Mutating a nanobody against Gp06

The target is the Gp06 protein from Lysobacter.

Target sequence: MDREDRPARAGLERALDRLDSAVQAWIDDPPQREVLEVEFEQAVARVLEQAGAIDYGYVGARIRGSIERLFGHDRPQRR

Starting nanobody, numbered sequentially: QVQLVESGGGLVQPGGSLRLSCVASGFTLLPDNRYIVGWFRQAPGKEREGLSLIIQLFGTLTSYSDSVKGRFTISRDNAKNTVYLQMNSLKPEDTAVYYCVAFDPDDEDNKGYWGQGTQVTVSS

Structure prediction before any mutation:
């Protein structure tokens, strides 16, 4: 199972867990908005480095959820 | 009806360049975080290989597989609702059918909206 296409999947899940943890830390102690935007994009970039083709829908859903938690569900210019 | 159409494939010599285009209709690739757009390829007898993806957040984020990093560049033109793949330093092993795919993050069970593909052949 893991040897076919799962090593990248396991790395993806770890990167997503780290993103979720970072998001919670930023909610608890928000940095300045400009810093948050940069750090969030860097965390997303780490997730994207681990994603394979089959994962893109899943990854997109997780990223959108993180955006909602950090910035609220309504960011018209970002939707 | 959501559709993606790839174009720009063809025959090219090793070391050459091609630019593939992926035009979307029925949905918008405009700057937002709704769709992740990717390029994939499949050579005869091989599994599909993800090459690159692009998503718009505060800035534009891109990713590349190791097999194409440094040679291929993904970009987008929101006014034309189009994503591009610039392919440089092409090699015979790049020969494949190339596909553009858009993933809707609001439907994580979605396998993506796939184009019909465009053939790229790198040969002397």
């Amino acid at each position: 199972m893991d040897r076919e296409d799962r090593p990248a999947r396991a790395g993806l899940e770890r990167a997503l867990d780290r993103l979720d943890s970072a998001v919670q830390a930023w909610i608890d102690d928000p940095p300045q908005r400009e810093v948050l935007e940069v750090e969030f994009e860097q965390a997303v970039a780490r997730v994207l480095e681990q994603a394979g083709a089959i994962d893109y829908g899943y990854v997109g859903a997780r990223i959108r959820g993180s955006i909602e938690r950090l910035f609220g569900h309504d960011r018209p210019q970002r939707r | 009806q959501v559709q993606l159409v790839e174009s720009g494939g063809g025959l090219v010599q090793p070391g050459g360049s091609l630019r593939l285009s992926c035009v979307a209709s029925g949905f918008t690739l405009l700057p937002d975080n709704r769709y992740i757009v990717g390029w994939f390829r499949q050579a005869p007898g091989k599994e599909r290989e993800g090459l690159s993806l692009i998503i718009q957040l505060f800035g534009t984020l891109t990713s590349y597989s190791d097999s194409v990093k440094g040679r291929f560049t993904i970009s987008r033109d929101n006014a034309k609702n189009t994503v591009y793949l610039q392919m440089n330093s092409l090699k015979p092993e790049d020969t494949a059918v190339y596909y553009c795919v858009a993933f809707d993050p609001d439907d994580e069970d979605n396998k993506g909206y796939w184009g019909q593909g465009t053939q790229v052949t790198v040969s002397s």

Every structure and outcome here is a computed view of the interface, not a laboratory measurement.

1. Problem: Does G112A, in CDR3, outperform the starting nanobody, our first reference? Solution: No, predicted binding is on par. Neither glycine nor alanine holds a lasting contact. The pose shifts, giving binder Pro105 a backbone hydrogen bond to target Arg64 but bringing binder Asp106 near the like-charged target Glu68. These effects may cancel, and the reference stays.

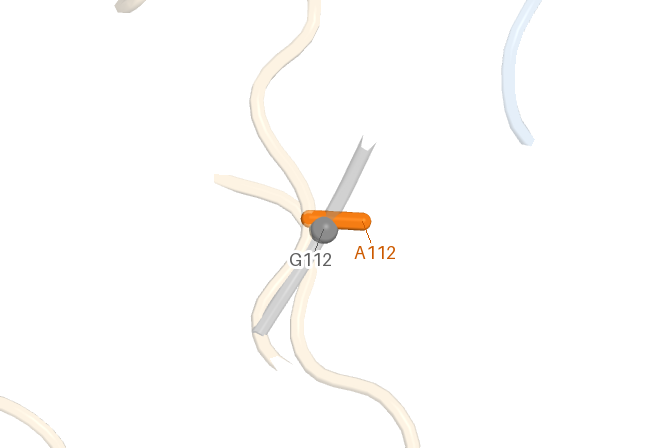
G112A, with the old binder overlaid on the new pose: old side chain gray, new orange, and no target residue (otherwise blue) near enough to draw. In every panel, a dashed line is a polar contact in that particular model; only those that persist from model to model count as bonds in the text.

2. Problem: Is binding worse or better with E108W, in CDR3? Solution: Neither; the prediction is about the same. Glutamate has no steady partner, whereas tryptophan meets target Ala61 in a shifted pose. That contact brings no evident advantage, so we keep glutamate.

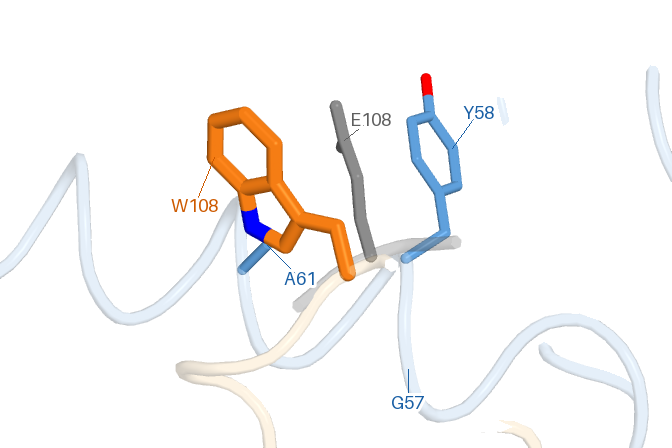
E108W with target Gly57, Tyr58 and Ala61.

3. Problem: Is there any binding benefit from F58Y, in CDR2? Solution: None; it is a predicted liability. Binder Phe58 rests against target Glu37, Glu41 and Phe71, with a backbone hydrogen bond to Glu41. The variant cannot be placed reliably, so we can only suspect that its hydroxyl fits poorly. Phenylalanine stays.

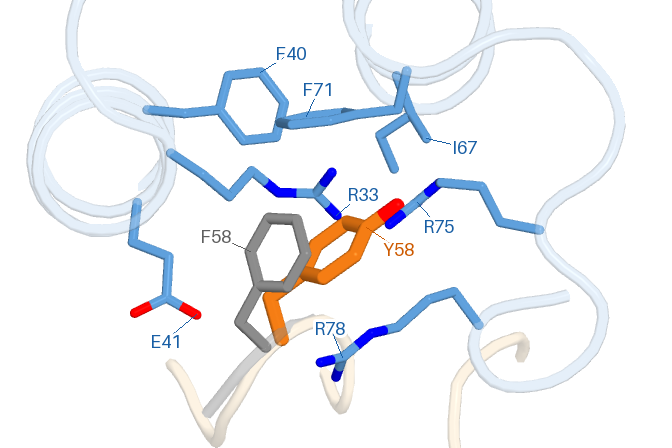
F58Y overlaid on the earlier pose, with target Phe40, Glu41 and Phe71 among its neighbours.

4. Problem: Would F103V, in CDR3, give us a better binder? Solution: No, an equivalent one is predicted. Both side chains touch target Tyr56, suggesting that this contact needs no ring from the binder. The reference is unchanged.

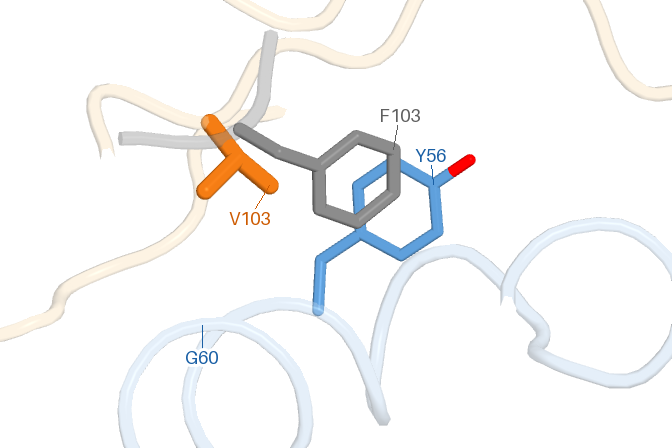
F103V with target Tyr56 and Gly60, the old binder overlaid on the new pose.

5. Problem: What happens to affinity when L57Y enters CDR2? Solution: Predicted affinity falls. Binder Leu57 lies against target Glu41 and Val44, while the variant has no dependable pose. A larger, more polar ring may not suit this helical surface. We retain leucine.

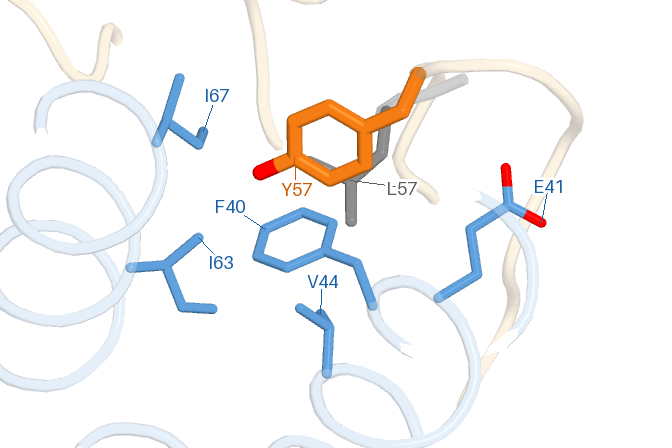
L57Y with target Phe40, Glu41, Val44, Ile63 and Ile67.

6. Problem: Does R34F in CDR1, together with E108P in CDR3, outperform the reference? Solution: Yes, it is predicted to, and it becomes the reference. Binder Arg34 only grazes target Arg79; in the shifted pose, phenylalanine meets target Ile67, a natural hydrophobic partner. Binder position 108 has no lasting contact before or after, though proline could stiffen the loop. We cannot divide the credit.

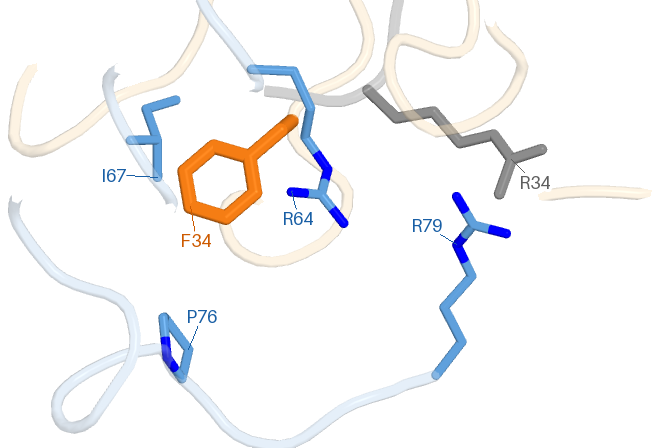
R34F with target Arg64, Ile67, Pro76 and Arg79.

7. Problem: Is binding worse or better with P105L, in CDR3? Solution: Better, as modelled, and we carry it forward. Proline leans on target Arg64, whereas leucine reaches target Ile63 and Ile67, plausibly a better hydrophobic match. As the pose shifts, binder Ile36, Arg48 and Ile55 meet target Leu48, Ala53 and Ala45, respectively, while binder Leu61 leaves target Val44 and Leu48.

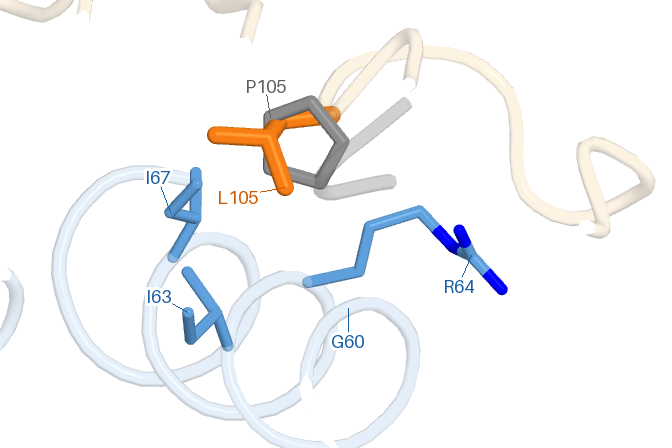
P105L with target Gly60, Ile63, Arg64 and Ile67, the old binder overlaid on the new pose.

8. Problem: Is there any benefit from F34Y in CDR1 with P108R in CDR3? Solution: None; predicted binding worsens, and both are dropped. The binder's ring keeps target Ile67 but trades Arg75 for Pro76. Where proline brushes target Arg64, arginine forms a salt bridge with target Glu68, and binder Phe58 gains packing against target Glu41. However, binder Arg48 loses target Ala53, and binder Asp104 loses its salt bridge to target Arg78. The losses may outweigh the gains, but neither mutation can be blamed alone.

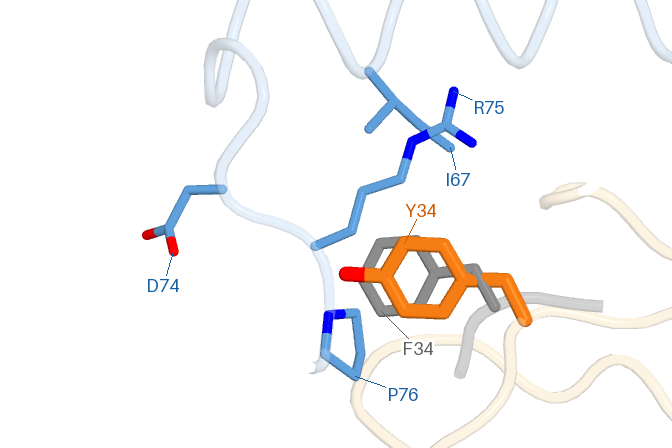
F34Y with target Ile67, Asp74, Arg75 and Pro76.

9. Problem: Would I55L, in CDR2, give us a better binder? Solution: No, a worse one is expected. Isoleucine sits against target Ala45 and Leu48; leucine merely skims target Val44 and Leu48. The pose moves: binder Phe58 gains target Glu41 and Pro76, and binder Leu61 gains target Val44, but binder Arg48, Val101 and Phe103 lose target Ala53, Tyr56 and Gly60, respectively. Where the side chain branches seems to matter, so isoleucine stays.

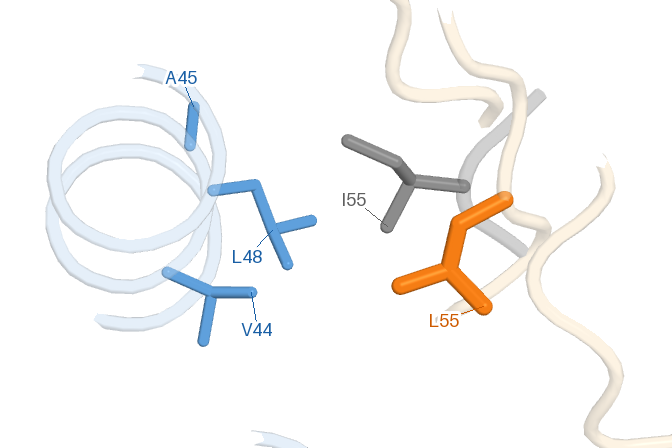
I55L with target Val44, Ala45 and Leu48.

10. Problem: What happens to affinity with F58K, in CDR2? Solution: Predicted affinity falls sharply. Lysine keeps target Glu37 but loses Phe71 and the backbone hydrogen bond to Glu41. The pose shifts, and binder Leu57 parts from target Val44. Even beside acidic residues, a positive charge apparently cannot replace the nonpolar ring, which we keep.

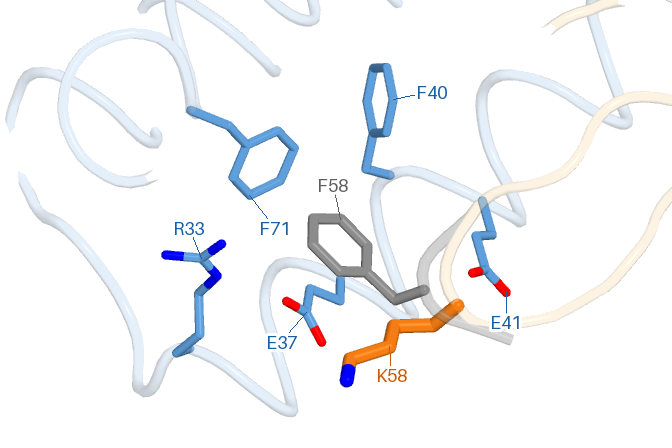
F58K with target Arg33, Glu37, Phe40, Glu41 and Phe71.

11. Problem: Does G112A, in CDR3, outperform the present reference? Solution: Yes, computed binding improves, and we adopt it. Glycine has no steady contact, but alanine's methyl group now meets target Tyr56. The same mutation is neutral in step 1; the intervening pose changes have probably brought that ring within reach.

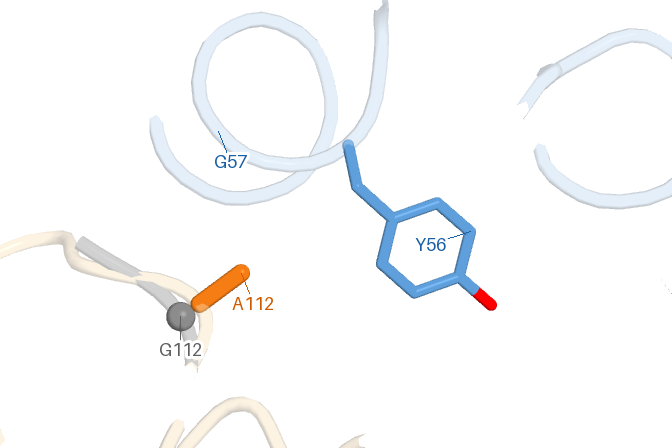
G112A with target Tyr56 and Gly57.

12. Problem: Is binding worse or better with N110Y, in CDR3? Solution: Worse, by prediction, so the reference stands. Asparagine touches target Ala61, and tyrosine adds target Arg64, but binder Asp107 loses its backbone hydrogen bond to that arginine. The bulky ring may disturb the loop, though the contacts do not settle the cause.

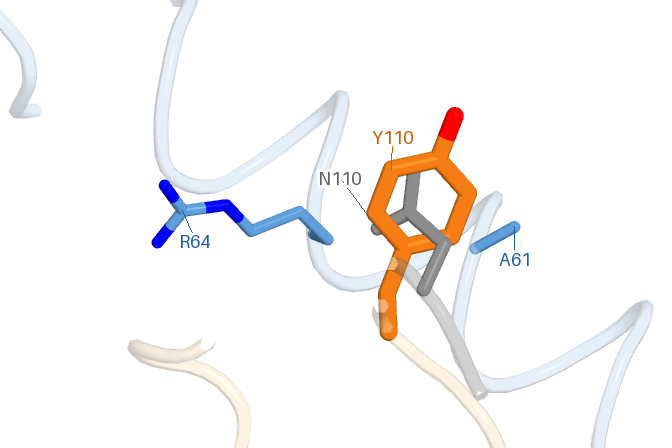
N110Y with target Ala61 and Arg64.

13. Problem: Is there any benefit from F103V in the present CDR3? Solution: Yes, a predicted benefit, and valine joins the reference. Phenylalanine lies on target Gly60, whereas valine meets target Tyr56. Binder Leu105 and Asn110 both gain target Gly60, and Asn110 also reaches target Arg64, although binder Asp107 loses its backbone hydrogen bond there. The smaller side chain, neutral in step 4, may now let its neighbours settle against the helix.

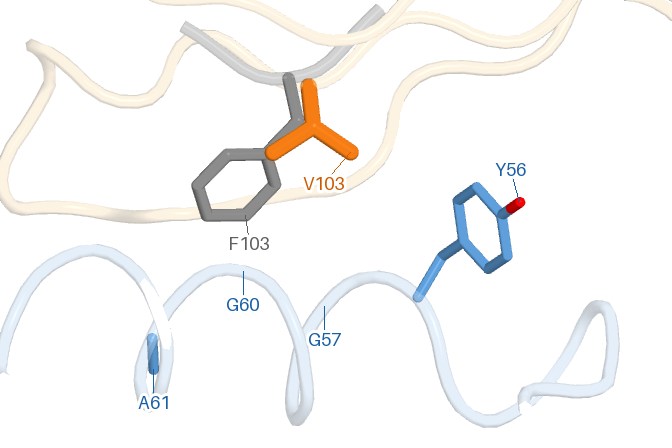
F103V with target Tyr56, Gly57, Gly60 and Ala61.

14. Problem: Would F34Y in CDR1 with D107S in CDR3 give us a better binder? Solution: No, the modelled binding is equivalent, and neither is kept. Both rings contact target Ile67 and Arg75. Aspartate only brushes target Arg64 and Arg78, while serine makes a backbone hydrogen bond to Arg64. Binder Phe58 gains packing against target Glu41, but binder Asn110 loses target Gly60 and Arg64, perhaps an even exchange.

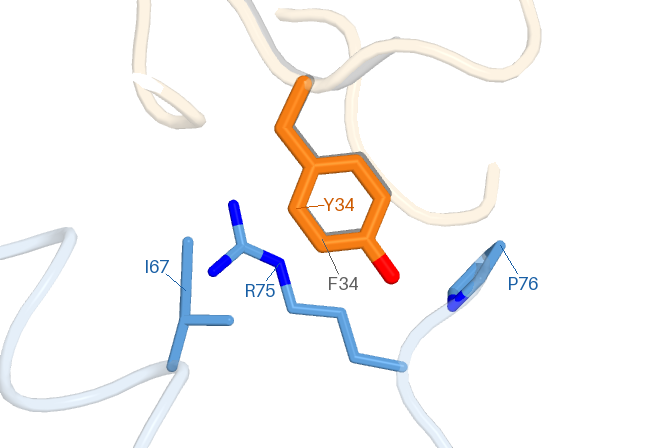
F34Y with target Ile67, Arg75 and Pro76.

15. Problem: What happens to affinity when V101L and N110V enter CDR3 together? Solution: Predicted affinity rises, and both are carried forward. Each keeps its predecessor's partners: target Tyr56 for binder Leu101, and target Gly60, Ala61 and Arg64 for binder Val110. Binder Leu105 and Asp106 gain backbone hydrogen bonds to target Arg64. A snugger nonpolar fit may seat the loop better, but neither mutation is tested alone.

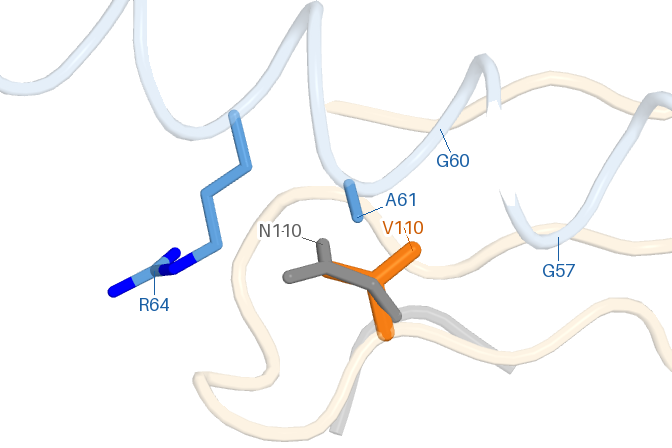
N110V with target Gly57, Gly60, Ala61 and Arg64.

16. Problem: Does L61K, in CDR2, outperform the reference? Solution: No, predicted performance is on par. Leucine contacts target Glu41, while lysine lies against target Ala45 without gaining a salt bridge. The position seems to tolerate either, and leucine stays.

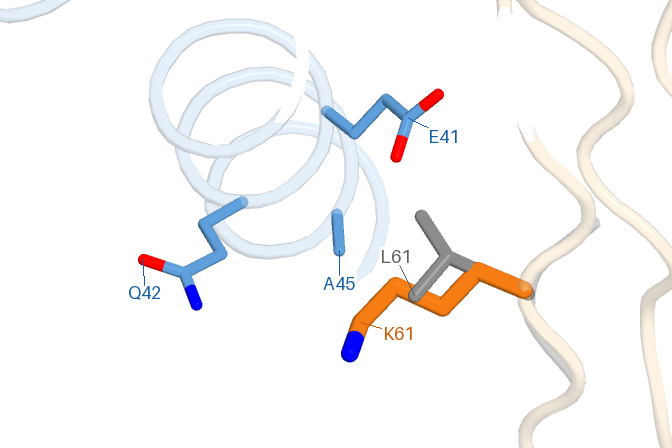
L61K with target Glu41, Gln42 and Ala45.

The best design comes from step 15. It carries R34F, V101L, F103V, P105L, E108P, N110V and G112A, has a confidently modelled interface, and is predicted to bind far better than the start.

Final sequence: QVQLVESGGGLVQPGGSLRLSCVASGFTLLPDNFYIVGWFRQAPGKEREGLSLIIQLFGTLTSYSDSVKGRFTISRDNAKNTVYLQMNSLKPEDTAVYYCLAVDLDDPDVKAYWGQGTQVTVSS

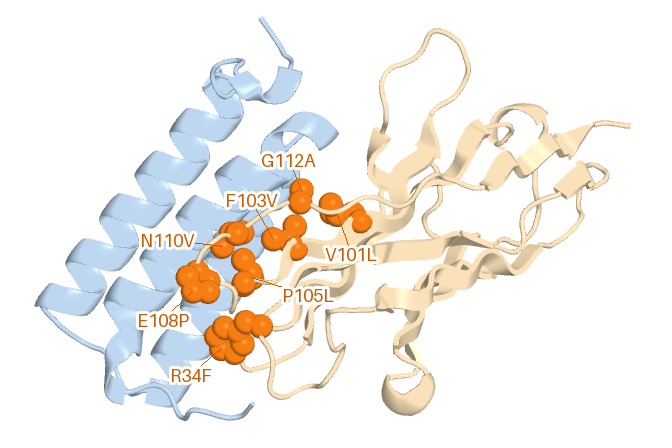
The final complex, with the target pale blue, the binder pale orange and side chains that differ from the start as orange spheres.

What, then, does this target want? In CDR2, the predictions favor Ile55 against target Ala45 and Leu48, Leu57 against target Phe40, Glu41 and Val44, and Phe58 against target Glu37 and Phe71, with backbone hydrogen bonds to target Glu41. In CDR1, the favored designs have an aromatic residue at position 34 beside target Ile67.

In CDR3, they favor aliphatic side chains: Leu101, Val103 and Ala112 around target Tyr56, Leu105 on target Ile63 and Ile67, and Val110 over target Gly60 and Ala61. Backbone hydrogen bonds to target Arg64 and a salt bridge from binder Asp106 to target Arg75 accompany this packing, while the binder's framework Phe40, Arg48 and Trp114 cover target Ala53.

The predictions disfavor tyrosine at binder positions 57, 58 and 110, leucine at 55, the pairing of F34Y with P108R, and above all lysine at 58.